# Substitutions in a nanobody designed against inosine-5'-monophosphate dehydrogenase

The target is inosine-5'-monophosphate dehydrogenase.

Target sequence: MTVNQILSTKGKDVFSILSTNTVFEALTVMSEKNIGAILIIEEGVLKGILSERDYARKIVLKSKSSKKAFVHEIMVTEVFTVSPSDKLEFCMELMSTKRVRHLPVVENDVVVGIISISDVVKAIIEMQKETIAHLNSYITQ

Starting nanobody, numbered sequentially rather than by an antibody scheme: QLQLVESGGGLVQAGGSMRLSCAASRNIDFITMGWHRQAPGKQRELVAKIVADLTMYADSVKGRFTISRDNTKNTVYLQMNSLKVEDTAVYYCAALRAVPARTYWGQGTQVTVSS

In silico complex, binder last:
């Protein structure tokens, strides 16, 4: 199973915000779109990623205001990415090893999607259901 | 700008070994690094890639080639063992940056495997 197959199931919508938006505005978009991380894209260029974990750790635990803090102050700029041809297992290992929960998907230098750890888990569950169904068909022949 | 400089190519007999190097002008810690190759009349194909300590190989080179990196030197290596005539190609180092999203290519280095 590849990243492209995961994107085909979950959808390819990419939501983004500017580095000069407030953290509150970023959280508002994440809430409205029901996503745990948002990309920072300016003039078609990926600048970083911001997650709800970043908010909790860098704003809430630091007693800052999300309405006053800007996205660039807390966004992650050292970002791991994957390609549409990458396999699910590679994504799992990268997420685990680097302790990241979201991976932007890049093709030909353009962000074409994003996958989350929950997207990966759903894909594993679907693969296992298909394997069980195939095994049951052999057993019941 | 990220610049990549390959070295280590040349002529080698089948069954031999060769090591390619790719020096990057900047830190590669968060960059996917890879080796691609293009034989005459063929499309460029991925040979190996490395992200952090995770590696991936094309089936045609698995068990024979090893990609590695030295972050203190910003350098990626391709150790090529048990070389075959089919491995003859121009080998390109590639770096995929996320911020900004962009692929950088080296100039390429010729590897020629003679029988």
């Amino acid at each position: 199973m590849t990243v492209n197959q995961i994107l085909s199931t979950k959808g390819k919508d990419v939501f983004s915000i500017l580095s000069t938006n407030t953290v509150f505005e970023a959280l508002t978009v994440m809430s409205e779109k029901n996503i745990g991380a948002i990309l920072i894209i300016e003039e078609g260029v990926l600048k970083g990623i911001l997650s709800e974990r970043d908010y909790a750790r860098k704003i809430v635990l630091k007693s800052k205001s999300s309405k006053k803090a800007f996205v660039h102050e807390i966004m992650v700029t050292e970002v791991f990415t994957v390609s549409p041809s990458d396999k699910l297992e590679f994504c799992m290992e990268l997420m685990s090893t680097k302790r990241v929960r979201h991976l932007p998907v890049v093709e030909n230098d353009v962000v074409v999607g994003i996958i989350s750890i929950s997207d990966v888990v759903k894909a594993i569950i679907e693969m296992q259901k298909e394997t069980i169904a195939h095994l049951n068909s052999y057993i019941t022949q | 700008q990220l610049q990549l400089v390959e070295s280590g190519g040349g002529l080698v007999q089948a069954g031999g070994s060769m090591r390619l190097s790719c020096a990057a002008s900047r830190n590669i810690d968060f960059i996917t690094m890879g080796w691609h190759r293009q034989a005459p009349g063929k499309q460029r194909e991925l040979v190996a890639k490395i992200v952090a300590d995770l590696t991936m190989y094309a089936d045609s080179v698995k068990g024979r080639f090893t990609i590695s990196r030295d972050n203190t030197k910003n350098t990626v290596y391709l150790q090529m063992n048990s070389l075959k005539v089919e491995d003859t190609a121009v080998y390109y180092c590639a770096a995929l940056r996320a911020v900004p999203a962009r692929t950088y290519w080296g100039q390429g280095t010729q590897v020629t495997v003679s029988s």

Nothing here has been measured: all structures and effects on binding are a model's predictions.

## Design 1: p.Val99Gln

The CDR3 substitution p.Val99Gln ranks lower than the starting nanobody, which remains the current lead. The binder's Val99 rests against the target's Leu46, Lys47 and Val79, while with glutamine the model cannot place the nanobody reliably. A longer, polar side chain probably suits this largely aliphatic patch poorly, though there are no dependable new contacts to confirm it.

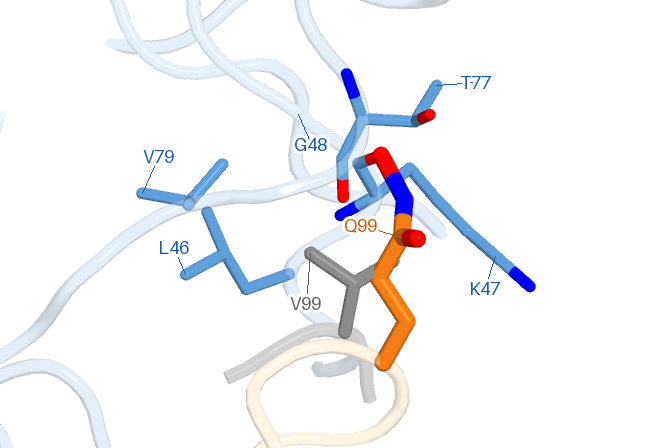
The p.Val99Gln site, with the old side chain in gray, the new one in orange, and target residues including Leu46, Lys47 and Val79 in blue. The close-ups each come from a single predicted structure, whose polar contacts are dashed; the text follows the consensus of the predictions, so the two can differ.

## Design 2: p.Ala101Leu

With p.Ala101Leu, also in CDR3, the design ranks far higher. Alanine touches the target's Val106 and Asp109, and leucine keeps both while extending to Val110. Elsewhere, binder Met56 gains contact with target Asp86, and binder Val99 loses target Leu46. The likely benefit is that leucine covers nonpolar strand surface that a methyl group cannot reach. This design becomes the current lead.

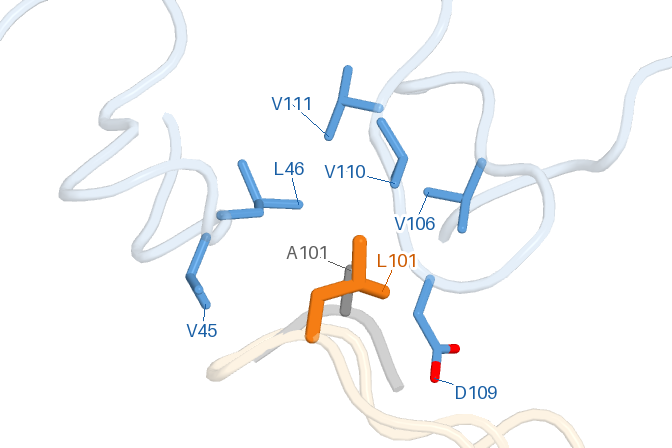
The p.Ala101Leu site, with target residues including Val106, Asp109 and Val110.

## Design 3: p.Leu96Met

Added to the current lead, p.Leu96Met in CDR3 is predicted to be harmful and is not kept. Leucine only grazes the target's Thr81 and Val106, and methionine makes no lasting contact with the target. So small a loss hardly explains the result. One possibility is that the branched leucine supports the loop's shape better than the more flexible methionine.

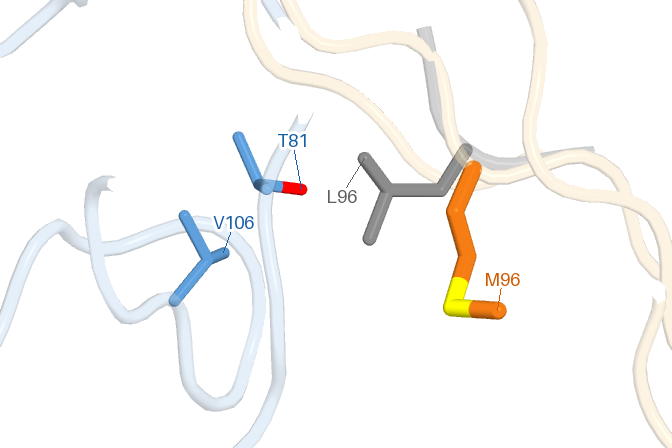
The p.Leu96Met substitution beside the target's Thr81 and Val106.

## Design 4: p.Val99Phe

The CDR3 substitution p.Val99Phe makes the nanobody far less likely to bind, by the model. In the current lead, valine lies against the target's Lys47, Thr77 and Val79, whereas phenylalanine yields no trustworthy arrangement of the complex. Taken with the glutamine design, this suggests that hydrophobicity alone is not enough and that the side chain must also be compact. Valine stays.

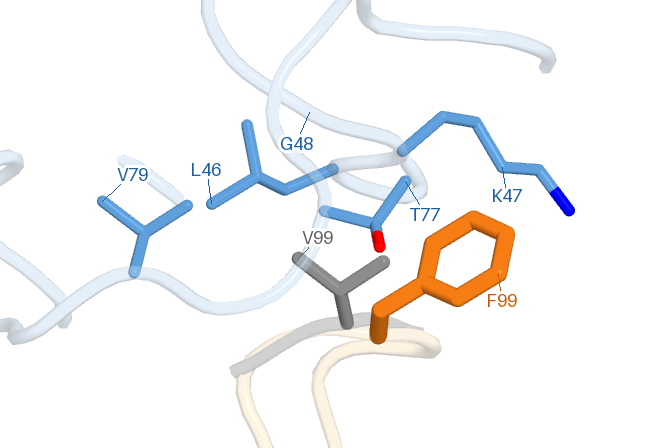
The p.Val99Phe site, with target residues including Lys47, Thr77 and Val79.

## Design 5: p.Thr103Lys

The design carrying p.Thr103Lys, near the end of CDR3, ranks worse than the current lead. Threonine hydrogen-bonds to the target's Asp109, with both backbone and side-chain bonding involved. Lysine merely brushes that aspartate, and a new contact between binder Leu96 and target Val106 does not compensate. Although the charges are opposite, no salt bridge appears, so the lost hydrogen bonds are the probable cost. Threonine is retained.

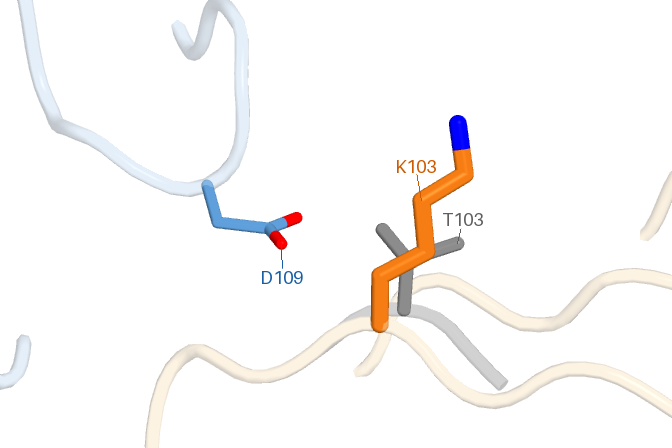
The p.Thr103Lys substitution next to the target's Asp109.

## Design 6: p.Val51Phe

In CDR2, p.Val51Phe ranks far lower and is dropped. The current lead's valine sits against the target's Phe80 and Phe90, and once it is replaced the model settles on no clear binding mode. Aromatic rings can stack favorably, but they need room. Valine may already fill the available space, so that a ring would push the surfaces apart.

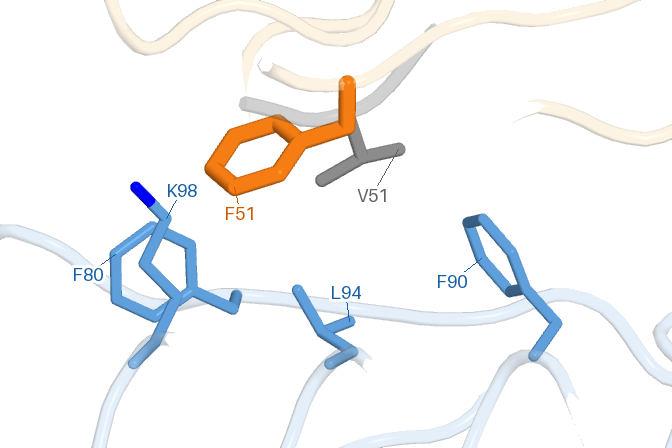
The p.Val51Phe site among the target's Phe80, Phe90, Leu94 and Lys98.

## Design 7: p.Ala98Tyr

The model predicts p.Ala98Tyr, in CDR3, to be very harmful, leaving the current lead unchanged. Alanine's methyl group meets the target's Val79, in a loop, while the tyrosine design has no reliable placement. A plausible reading is that CDR3 runs too close to the target here to admit a large ring.

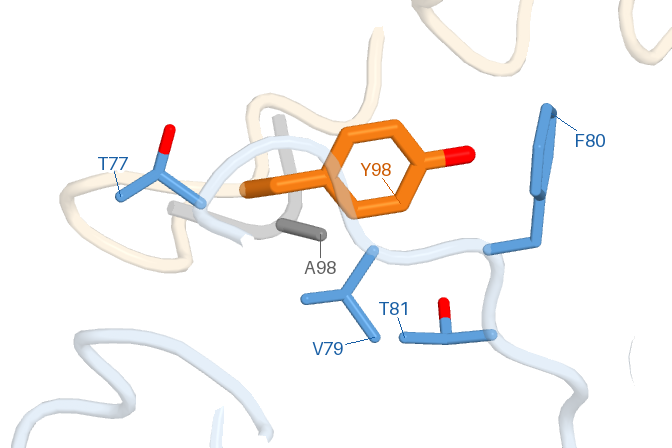
The p.Ala98Tyr substitution with the target's Thr77, Val79, Phe80 and Thr81.

## Design 8: p.Leu54Tyr

With p.Leu54Tyr in CDR2, the design ranks worse. Leucine lies along a target helix, against Phe90, Glu93 and Leu94. Tyrosine keeps target Phe90 and Glu93 and both touches and hydrogen-bonds to Thr97, but it gives up Leu94. The new bond apparently does not repay a poorer nonpolar fit, perhaps because surface hydrogen bonds must compete with water. The substitution is not carried forward.

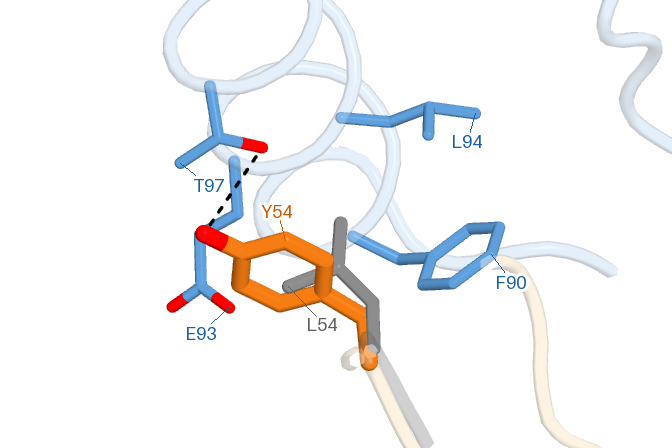
The p.Leu54Tyr site with the target's Phe90, Glu93, Leu94 and Thr97.

## Design 9: p.Ala98Leu

Back in CDR3, p.Ala98Leu ranks far worse than the current lead. Alanine's contact with the target's Val79 gives way to a complex too uncertain to interpret. An aliphatic and an aromatic replacement both fare badly, which points to size as the problem. Alanine remains in place.

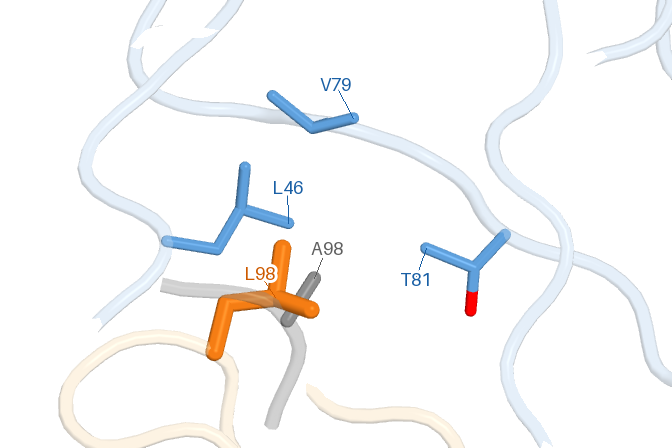
The p.Ala98Leu substitution near the target's Leu46, Val79 and Thr81.

## Design 10: p.Phe30Val

The CDR1 substitution p.Phe30Val is predicted to be harmless, ranking about level with the current lead. Phenylalanine contacts the target's Glu78 and Phe80, and valine reaches only Glu78. The ring's contact with target Phe80 therefore seems to bring little net benefit. With no clear gain, the current lead stands.

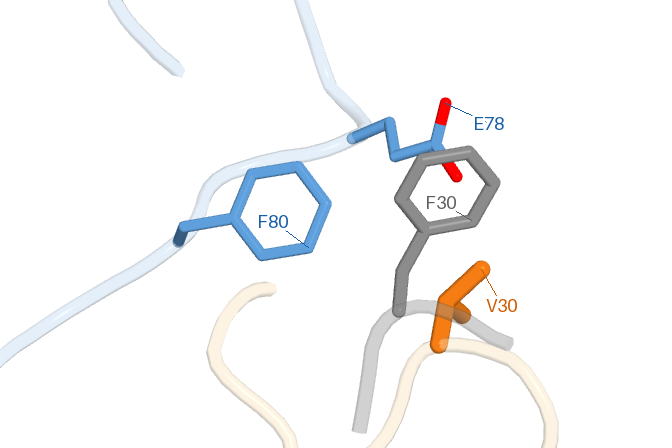
The p.Phe30Val site beside the target's Glu78 and Phe80.

## Design 11: p.Arg102Leu

The ranking is essentially unchanged by p.Arg102Leu in CDR3, and it is not adopted. Arginine and leucine alike only skim the target's Asp109. Since removing the positive charge has no evident cost, this side chain probably contributes little to the interface despite the nearby acid.

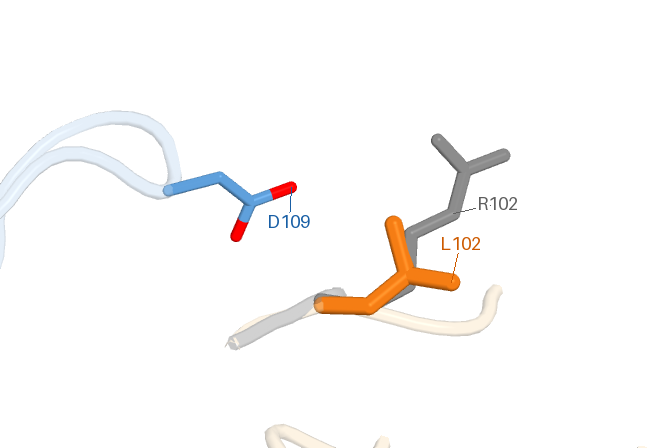
The p.Arg102Leu substitution with the target's Asp109.

## Design 12: p.Phe30Ser

With p.Phe30Ser in CDR1, the nanobody is more likely to bind, by the model. Where phenylalanine leans on the target's Glu78 and Phe80, serine makes only faint contact with Glu78, so the local contacts do not explain the gain. The additions are in CDR2: binder Met56 now meets target Lys87, and binder Tyr57 forms a backbone hydrogen bond with that lysine.

A small, polar residue may let the nanobody settle differently, in a way that valine does not. The current lead now carries p.Phe30Ser and p.Ala101Leu.

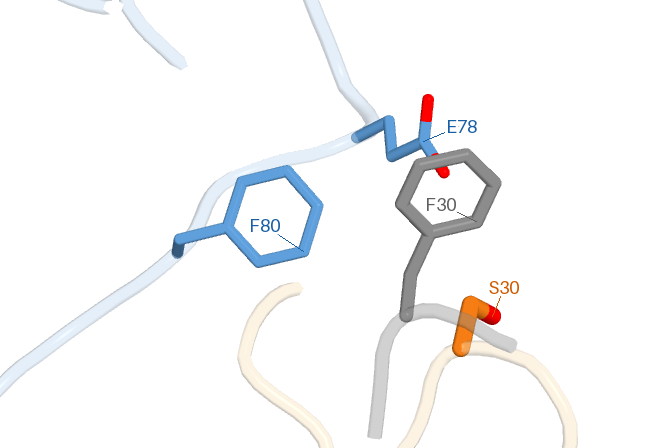
The p.Phe30Ser site with the target's Glu78 and Phe80.

## Design 13: p.Leu54Val

Shortening a CDR2 side chain through p.Leu54Val is predicted to be helpful. In the current lead, leucine contacts the target's Glu93 and Leu94, and valine keeps these while adding Phe90 and Thr97. Binder Ser30 also gains a hydrogen bond to target Glu78, and binder Ala52 comes against target Lys98.

Given the lower rank of tyrosine here, a compact side chain seems to let CDR2 sit more snugly on the helix. This substitution joins p.Phe30Ser and p.Ala101Leu in the current lead.

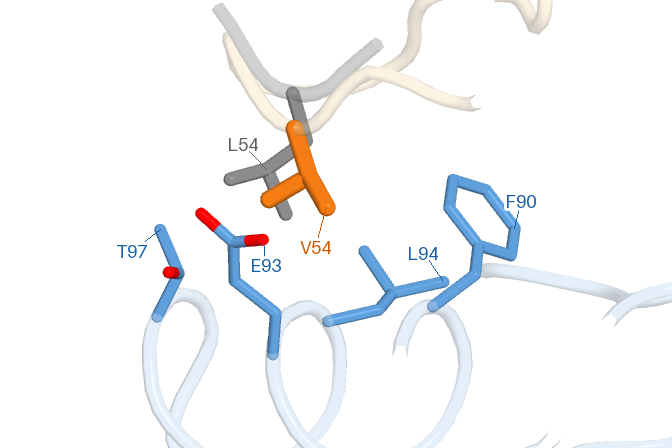
The p.Leu54Val substitution with the target's Phe90, Glu93, Leu94 and Thr97.

## Design 14: p.Val99Asn

The design with p.Val99Asn in CDR3 ranks far lower and is set aside. Valine contacts the target's Lys47, Thr77 and Val79, but asparagine holds on to Lys47 alone. Asparagine is close to valine in size, so its polarity and shape are the likely faults. Together with glutamine and phenylalanine, it suggests a site that needs a residue both small and nonpolar.

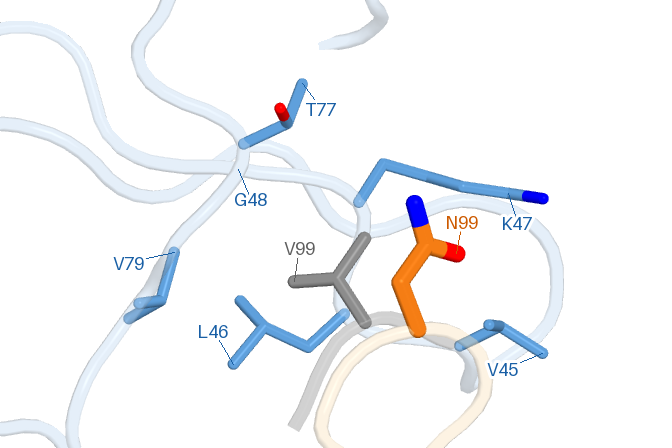
The p.Val99Asn site, with target residues including Lys47, Thr77 and Val79.

## Design 15: p.Ala52Asp

In CDR2, p.Ala52Asp ranks about the same as the current lead. Aspartate preserves alanine's contact with the target's Lys98 and adds a salt bridge to it, while binder Ser30 picks up target Phe80. However, binder Val51 loses target Phe90, and binder Val54 loses target Leu94. The charge pair may simply be offset by poorer hydrophobic contact along the helix. Alanine is kept.

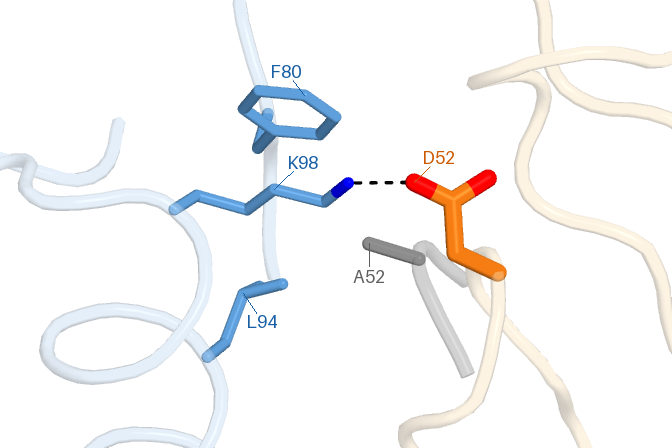
The p.Ala52Asp substitution with the target's Phe80, Leu94 and Lys98.

## The combination of p.Phe30Ser, p.Leu54Val and p.Ala101Leu

Design 13 is the best overall. It ranks far higher than the starting nanobody, and its interface is predicted with confidence.

Final sequence: QLQLVESGGGLVQAGGSMRLSCAASRNIDSITMGWHRQAPGKQRELVAKIVADVTMYADSVKGRFTISRDNTKNTVYLQMNSLKVEDTAVYYCAALRAVPLRTYWGQGTQVTVSS

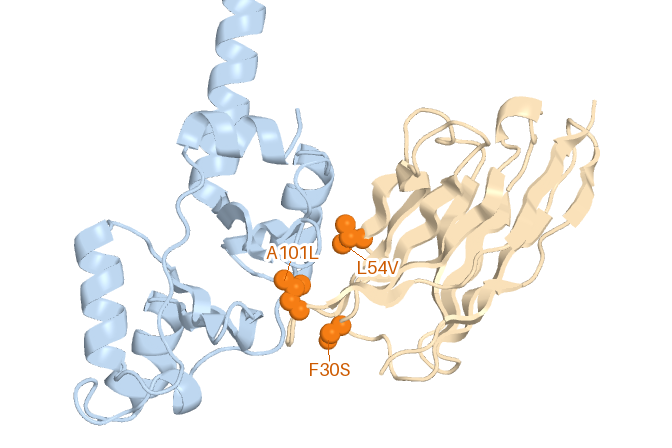
The whole final complex, with the target in pale blue, the binder in pale orange, and the side chains from p.Phe30Ser, p.Leu54Val and p.Ala101Leu as orange spheres.

## What this target wants from a binder

The predictions favor compact nonpolar side chains in CDR2. Binder Val51 and Val54 between them cover the target's Phe80, Phe90 and Leu94, flanked by binder Ala52 and Met56. Polar contacts border this patch: binder Lys49 forms a salt bridge with target Asp86, while target Lys87 takes a backbone hydrogen bond from binder Tyr57 and a salt bridge from framework Asp59. No design tests these polar contacts directly.

In CDR3, the model prefers a very small residue at 98 and a small hydrophobic one at 99, both against target Val79. Position 101 rewards the longer leucine, which reaches target Val106 and Val110. Threonine is favored at 103 for its apparent hydrogen bonding to target Asp109, and leucine is preferred to methionine at 96. Position 102 accepts either arginine or leucine. In CDR1, a small polar serine is favored at 30, beside target Glu78.

The predictions argue against aromatic rings at binder positions 51, 54 and 99, added bulk at 98, amides at 99 and lysine at 103. They also suggest judging any new hydrogen bond or salt bridge against the nonpolar contact it displaces.